# Antibody side chains at the surface of sulfite reductase

The target is sulfite reductase from a Nitrospirota bacterium, possibly a single domain of it.

Target sequence: MDIESIKKEIVALIEESMGKKKLKPGDVFKKIVEIHPGATKDNAKAALRELMDAGTLVYSYKGGSYVEMPPK

Starting antibody Fv, numbered sequentially along each chain: VH: EVQLQESGPSLVKPSQTLSLTCSVTGVTDKFGALNWIRKFPGNKFEYMGYILYRGSTFYNPSLKSRISFTRDTSKNQFYLKLNSVTTEDTATYYCAIQDYHIWGAGTTVTVSS VL: DVVMTQSPVSLPVSLGDQASISCRSSQSLYSSGDPTKLHWFLQKPGQSPKLLIYKVSNRASGVPDRFSGSGSGTDFTFKISRVEAEDLGVYFCFQNLGSSFTFGGGTKLEIK

This is the structural model for those sequences.
Amino acid sequence: MDIESIKKEIVALIEESMGKKKLKPGDVFKKIVEIHPGATKDNAKAALRELMDAGTLVYSYKGGSYVEMPPK
Amino acid sequence: EVQLQESGPSLVKPSQTLSLTCSVTGVTDKFGALNWIRKFPGNKFEYMGYILYRGSTFYNPSLKSRISFTRDTSKNQFYLKLNSVTTEDTATYYCAIQDYHIWGAGTTVTVSS
Amino acid sequence: DVVMTQSPVSLPVSLGDQASISCRSSQSLYSSGDPTKLHWFLQKPGQSPKLLIYKVSNRASGVPDRFSGSGSGTDFTFKISRVEAEDLGVYFCFQNLGSSFTFGGGTKLEIK
Repeated sequence: MDIESIKKEIVALIEESMGKKKLKPGDVFKKIVEIHPGATKDNAKAALRELMDAGTLVYSYKGGSYVEMPPK
Repeated sequence: EVQLQESGPSLVKPSQTLSLTCSVTGVTDKFGALNWIRKFPGNKFEYMGYILYRGSTFYNPSLKSRISFTRDTSKNQFYLKLNSVTTEDTATYYCAIQDYHIWGAGTTVTVSS
Repeated sequence: DVVMTQSPVSLPVSLGDQASISCRSSQSLYSSGDPTKLHWFLQKPGQSPKLLIYKVSNRASGVPDRFSGSGSGTDFTFKISRVEAEDLGVYFCFQNLGSSFTFGGGTKLEIK
């Protein structure tokens, strides 16, 4: 399965959610599995881990662990 | 209201390339995948593959060497090309979105000399 | 690829009868942490497929509660509690496990 396509969809989801609603990792996985027929919870987790390791996305710990775009 | 409509030729000769378009209207958000599915004579369905709104594709391995999907998001149109068709590619072709909740009307393609 | 074996091929019923359709997969459709992606469709002559049940047991919007689905692993069942004339057509199961996307062979529901 092409993990790069899953990463692309995660980034797009987070970009669209900024300033509207906060998404926890579980929310991200659920949505990605819903819209990407090739996604599973496991490969979405792996994709998110790679995005976090690269600094493409960050966690926000304000009131919980949310997935966000990095500060500008 | 979201609507899908498949279009393309109703008759294609063997060895030619079949080209189909799925036009999507009434969508205000980006939808995940557009799926291509065909139904052969005799009530047999085959899942052909998907293209994500953002362009990533998956092809059924049985078709992988012959099929490609593309799209034009400015027109909300999604394209299927199937190369080197034979009479066994005669089918009704459908597009579907939103986890198969919404289907086009289908377009029947006959491959014949 | 996962093979879906659907039975019966033809199901003659009287109006008001219960109908039961089976799909069996060649391998378990269980995926830890994910819903089982087993769906049921009806196609009437001249129409597009209509999703009735998704992810084993969830009714799609507007689908009457006389339609239900159940099962797990390799064995899945679709039921109509009281068949009506509008229910006639061909029923298909469909699954997605990993990179496998396969349909059952169909069950024609028809009046005796």

All structures here are computed, and every statement about binding is a prediction drawn from a modeled interface, not a measurement.

## The first and second hypervariable loops

Variant 1 makes heavy R54L and light D34F in the starting design, our initial parent sequence. Heavy R54 lies against target E9 and A12 and forms salt bridges with E9 and E16. Light D34 rests on target T40 and hydrogen-bonds to the backbone of K41. Predicted affinity is lower. Heavy L54 keeps only E9, while light F34 meets target K30, V33 and K41. Neither hydrophobic side chain can reproduce the polar bonds, which probably explains the decline.

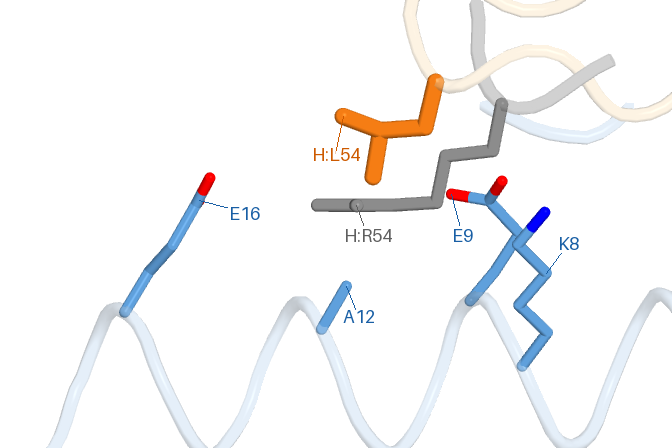
Heavy R54L near target K8, E9, A12 and E16, with the old side chain in gray, the new one in orange and target residues in blue. Each close-up shows one of several predicted models, with close polar atoms joined by dashes; the text follows the consensus of the predictions, so the two can differ.

Variant 2 alters CDR-H2 with heavy Y50G/L52I/R54K. Y50 covers target H36 and P37, L52 sits against E9 and H36, and R54 pairs with the glutamates. This is expected to be a much weaker binder, and no reliable bound structure emerges. Removing the whole tyrosine side chain is the most drastic change, but it cannot be separated from the two conservative substitutions.

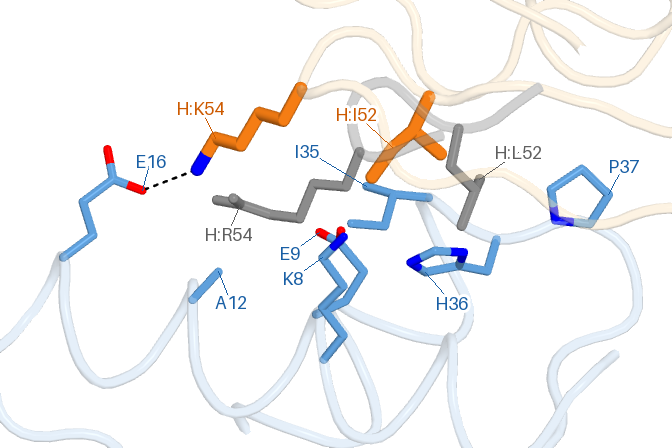
Heavy L52I and R54K beside target K8, E9, A12, E16, I35, H36 and P37.

Variant 3 carries heavy K30L/G32P/L52R. K30 grazes target E16, G32 grazes I35, and L52 contacts E9 and H36. Predicted affinity falls sharply, and the antibody's placement becomes uncertain. Proline may distort CDR-H1, or arginine may fit poorly in the leucine's space, but there are no dependable contacts to judge by.

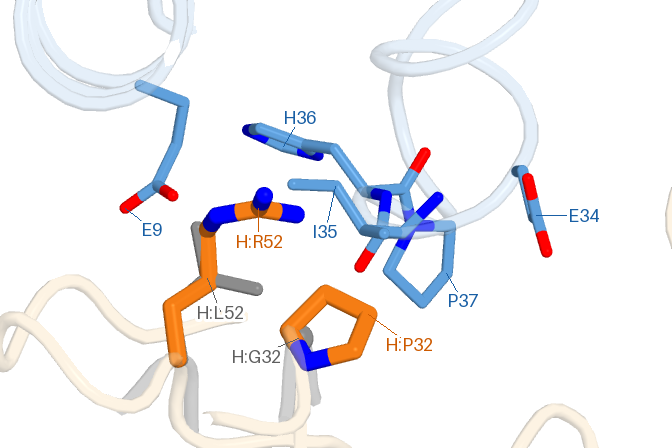
Heavy L52R and G32P, superimposed on the parent's pose, with target E9 and E34 through P37.

## The third hypervariable loops

Variant 4 introduces light N96D/F101N in CDR-L3. N96 just reaches target P37, and F101 lies against it. The pair is predicted to be very harmful, leaving no trustworthy model of the complex. Aromatic rings make good partners for proline, so removing the phenylalanine is a plausible cause, as is placing a charge nearby.

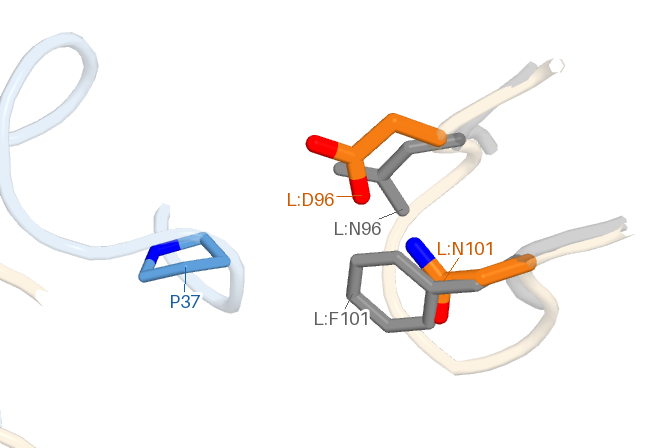
Light N96D and F101N, superimposed on the parent's pose, with target P37.

Variant 5 places heavy Q98K/D99E in CDR-H3, where neither original residue holds a lasting contact with the target. Predicted affinity is higher, and this becomes the parent sequence. K98 still has no stable partner, and E99 only brushes target E34. Such contacts do not explain the gain, and neither substitution can be credited alone.

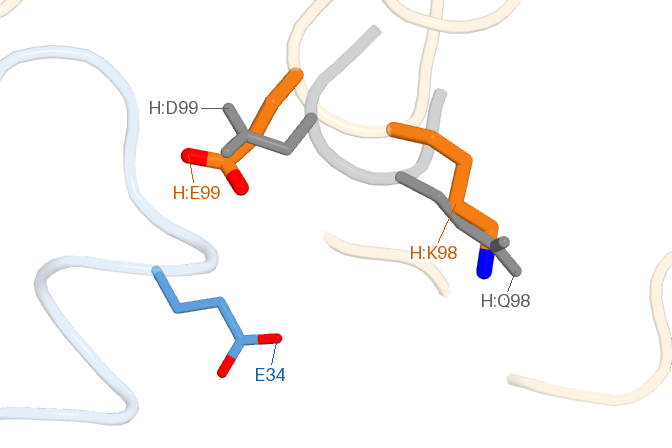
Heavy D99E and Q98K with target E34.

## Around target I35 to K41

Variant 6 enlarges the ring over target H36 and P37 with heavy Y50W. The substitution is predicted to be harmless, with no clear benefit, so the parent sequence keeps tyrosine. Tryptophan covers the same residues, and a backbone hydrogen bond appears between heavy A33 and target I35. Either aromatic side chain seems able to do this job.

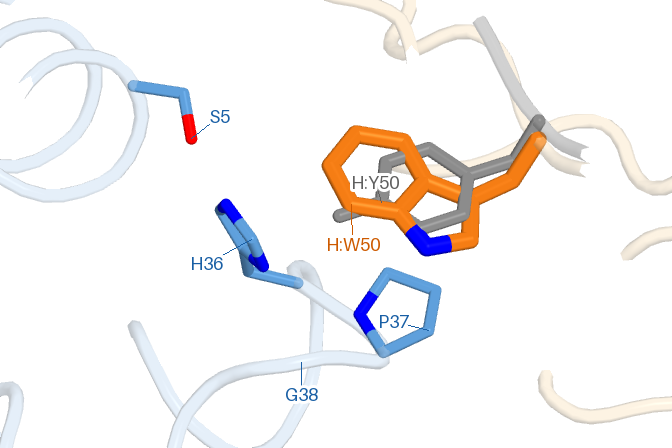
Heavy Y50W with target S5, H36, P37 and G38.

Variant 7 combines heavy G32A/E99D with light D34E. Heavy G32 and E99 skim target I35 and E34, respectively, while light D34 contacts T40 and K41 and bonds to the K41 backbone. The variant is predicted to bind more weakly. Light E34 preserves the aspartate's interactions, but both heavy positions lose their faint contacts. Heavy R54 also loses its bridge to target E16, although heavy Y50 and S56 gain hydrogen bonds. These mixed changes single out no cause.

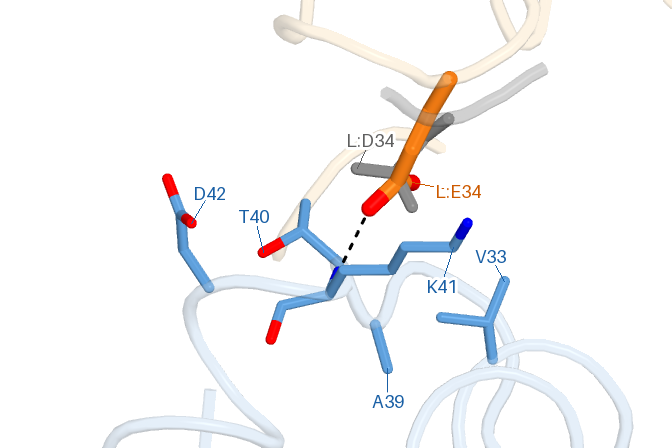
Light D34E with target V33 and A39 through D42.

Variant 8, heavy A33G, removes a methyl group that rests on target P37. Predicted affinity drops. Glycine forms a backbone hydrogen bond with target I35 but gives up the proline contact. The likely lesson is that a small, well-placed nonpolar group can outweigh a new hydrogen bond, though glycine may also loosen the loop.

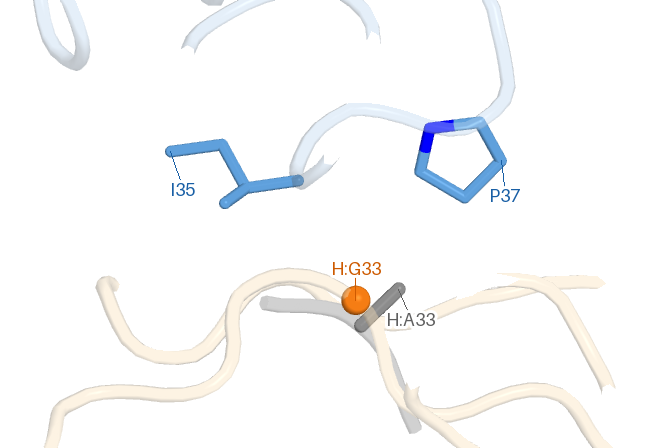
Heavy A33G beside target I35 and P37.

Variant 9 makes heavy G32S, at the glycine that skims target I35. It is expected to be a stronger binder and becomes the parent sequence. The serine has no persistent target contact, but neighboring heavy F31 now settles against target A12, L13 and E16. Serine may therefore act indirectly, by shaping the loop. The predicted gain comes despite heavy L52 losing target H36 and heavy R54 losing its E16 bridge.

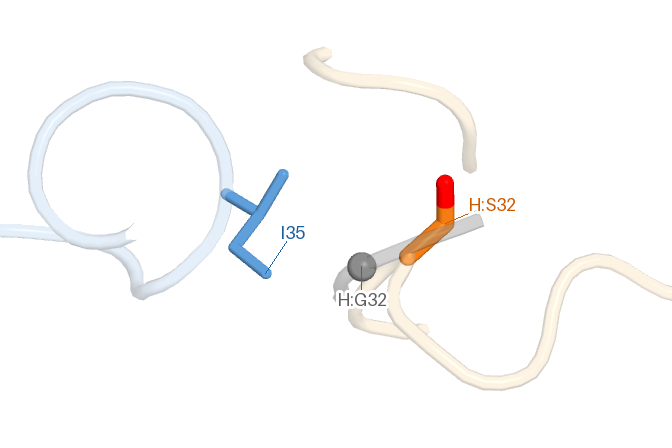
Heavy G32S near target I35.

## The light loops and nearby heavy positions

Variant 10 joins heavy N35D to light G33D/G98W. Heavy N35 is at the edge of target P37, light G33 grazes K41, and light G98 shares a backbone hydrogen bond with G38. Predicted affinity is far lower. Light W98 keeps that bond and reaches target M1, D2, I6 and N43. Light D33 forms a salt bridge with target K45 but approaches the like-charged D42, while heavy D35 remains marginal. The antibody shifts, and heavy F31 loses target A12, L13 and E16. Added bulk or charge repulsion may have displaced a better arrangement.

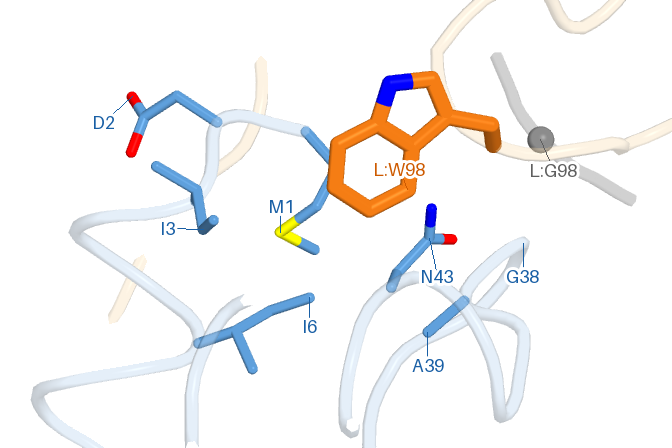
Light G98W among target M1, D2, I3, I6, G38, A39 and N43.

Variant 11 carries heavy L34V/K98Q, at positions without lasting target contacts. Together they are predicted to be harmful. Neither new residue engages the target. Heavy Y50 contacts target H36 and heavy R54 regains E16, but hydrogen bonds disappear from heavy S56 to target S5 and from light K37 to target V33. The effect is presumably indirect, perhaps through loop support.

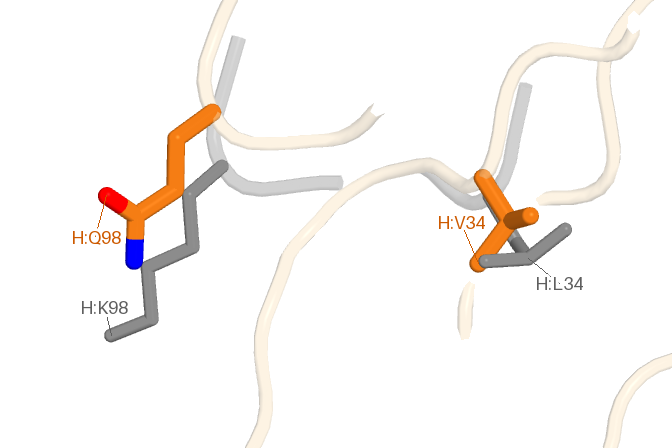
Heavy L34V and K98Q, with no target residue close enough to draw.

Variant 12 changes CDR-L1 with light Y30S/P35D/K37R. Y30 has no stable target partner, and P35 brushes target V33. K37 lies against target G38 and hydrogen-bonds to the backbone at V33 and A39. The variant is predicted to bind much more weakly. S30 and D35 make no lasting contact, and R37 bonds to target G38 and A39, leaving V33. The tyrosine and proline may have been holding the loop in shape.

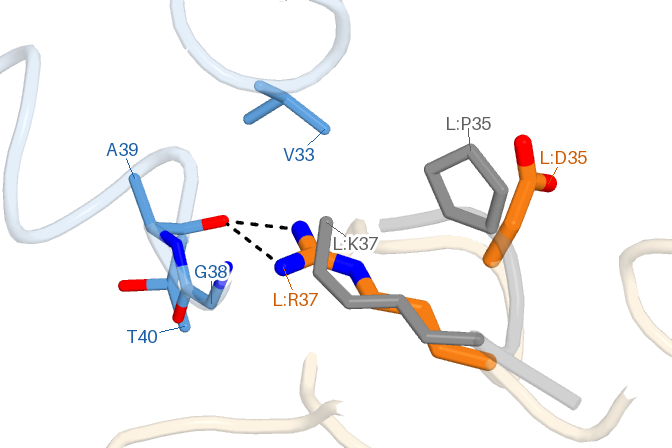
Light K37R and P35D with target V33, G38, A39 and T40.

Variant 13 pairs light S32K with light K37R. S32 does not engage the target, whereas K37 holds the backbone at target V33 and A39. A weaker binder is expected. K32 finds no partner, and R37 reproduces the lysine's contacts, so the interface offers no obvious explanation.

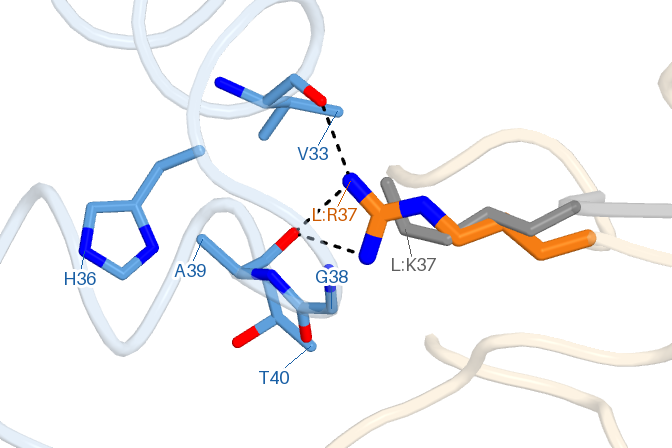
Light K37R with target V33, H36, G38, A39 and T40.

Variant 14 makes light K37R alone, replacing the same backbone-binding lysine. Predicted affinity is again lower. Arginine keeps the bonds to target V33 and A39 and the contact with G38, so the contacts do not reveal why. Its broad guanidinium group may fit less comfortably than lysine's compact tip. This substitution could account for variant 13, while the larger predicted loss in variant 12 suggests an additional cost from light Y30S, P35D or both.

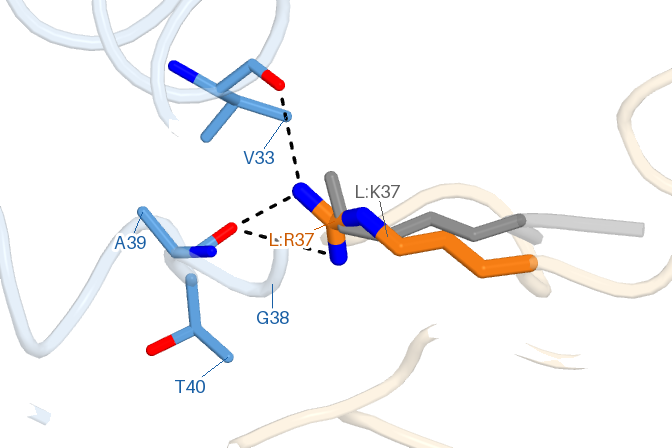
Light K37R beside target V33, G38, A39 and T40.

## The rim and center of the interface

Variant 15 combines heavy S32Y with light S31Y/S99D. Light S31 just reaches target T40, and the other two serines have no lasting contact. The combination is predicted to be helpful and becomes the parent sequence. Light Y31 lies along target T40 and D42 and hydrogen-bonds to D42. Light D99 bonds to the backbone of target M1, and heavy Y32 grazes I35. Heavy F31 adds target K31, although light K37 loses V33 and G38 and heavy S56 loses its bond to S5. Longer side chains probably extend the interface usefully, but their individual shares are unknown.

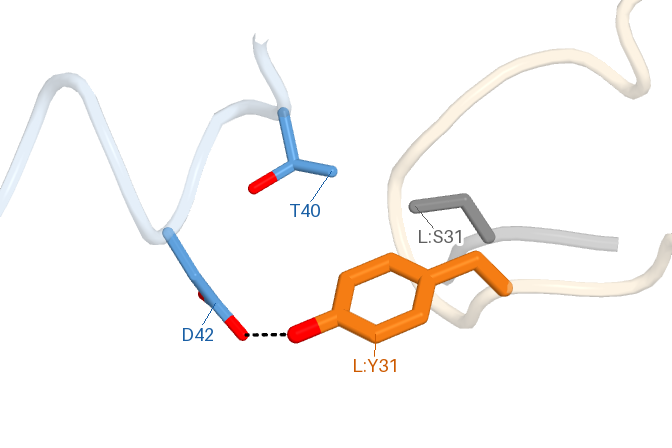
Light S31Y with target T40 and D42.

Variant 16 makes heavy Y32W and light D99N, replacing the tyrosine near target I35 and the aspartate bonded to target M1. Predicted affinity is essentially unchanged, and the parent sequence stays. Heavy W32 still only skims I35, and light N99 brushes M1 and G38 without the hydrogen bond. Light K37 loses its bond to target A39, and light N96 switches its bond from G38 to P37. Both edited positions appear tolerant, unless opposing effects cancel.

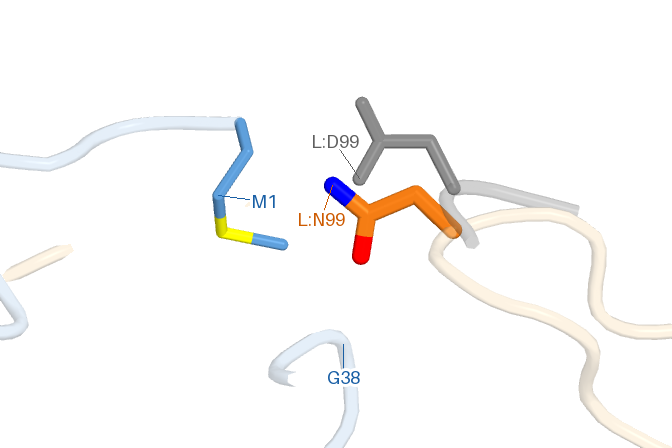
Light D99N near target M1 and G38.

Variant 17 introduces light K37F/G98V/F101M. K37 bonds to the backbone of target A39, G98 grazes G38, and F101 rests on P37. It is predicted to bind less tightly. The new residues contact target V33, M1 and P37, respectively, but the lysine's bond is gone, as are those from light Y31 to target D42 and light N96 to target G38. Nonpolar contact seems a poor replacement for this polar network.

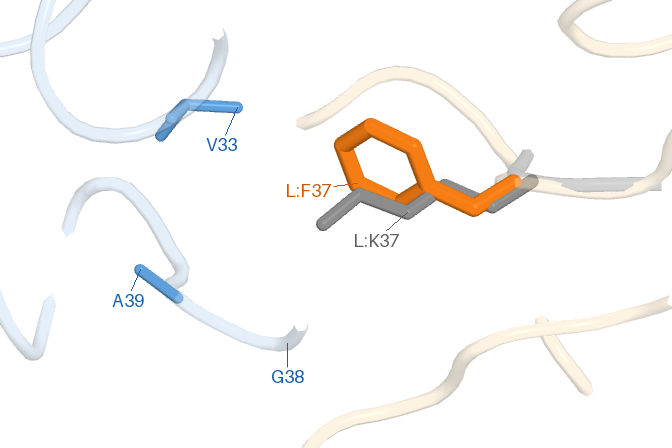
Light K37F with target V33, G38 and A39.

Variant 18 pairs heavy Y50L with light D34T. Heavy Y50 covers target H36 and P37 and bonds to the P37 backbone, while light D34 contacts T40 and K41 and bonds to the K41 backbone. A much weaker binder is expected. Leucine retains only the P37 contact, and threonine only the backbone bond. Light Y31 also loses target D42, and light N96 its bond to G38. Smaller side chains likely leave both sites poorly filled.

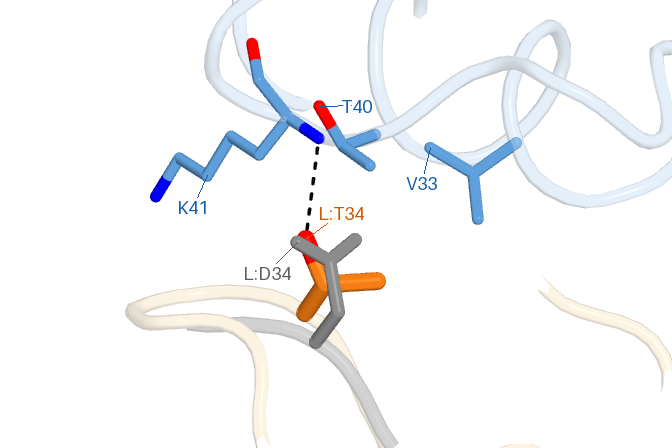
Light D34T with target V33, T40 and K41.

## What this target wants

The best design overall is variant 15, carrying heavy G32Y/Q98K/D99E and light S31Y/S99D relative to the start. Its predicted affinity is far higher than the starting design's, and its interface is modeled with confidence.

Final sequence: VH: EVQLQESGPSLVKPSQTLSLTCSVTGVTDKFYALNWIRKFPGNKFEYMGYILYRGSTFYNPSLKSRISFTRDTSKNQFYLKLNSVTTEDTATYYCAIKEYHIWGAGTTVTVSS VL: DVVMTQSPVSLPVSLGDQASISCRSSQSLYYSGDPTKLHWFLQKPGQSPKLLIYKVSNRASGVPDRFSGSGSGTDFTFKISRVEAEDLGVYFCFQNLGDSFTFGGGTKLEIK

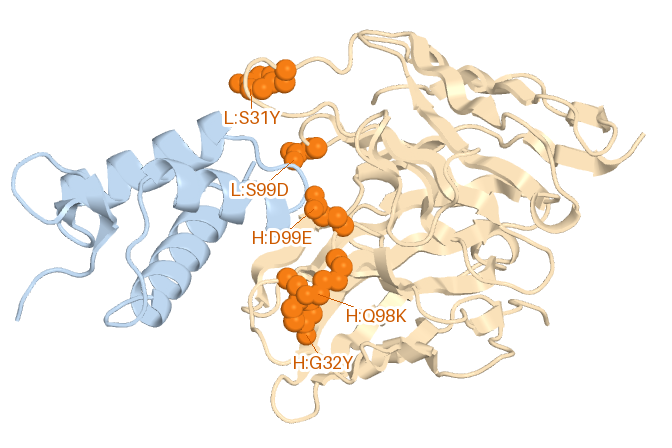
The final complex, with the target in pale blue, the antibody in pale orange and side chains that differ from the start as orange spheres.

The predictions favor enclosing target P37 with the methyl of heavy A33, an aromatic ring at heavy 50 (tyrosine or tryptophan) and light F101. On the neighboring helical surface, they favor hydrophobic heavy F31 against target A12 and L13, heavy L52 against E9 and H36, and positively charged heavy R54 paired with E9. The bridge to target E16 appears dispensable.

Along target G38 to D42, the favored partners are hydrogen-bonding side chains: light N96, lysine in preference to arginine at light 37, light D34 and light Y31. Heavy K98 and E99 are favored as a pair, for unclear reasons, while heavy 32 and light 99 allow some variety.

The predictions argue against shrinking the side chains around target P37, exchanging polar bonds for hydrophobic bulk, or combining a large residue at light 98 with an acid near target D42. They also favor leaving light Y30 and P35 in place. Much of this evidence comes from grouped substitutions, so the clearest single-position preferences are alanine over glycine at heavy 33, serine over glycine at heavy 32, and lysine over arginine at light 37.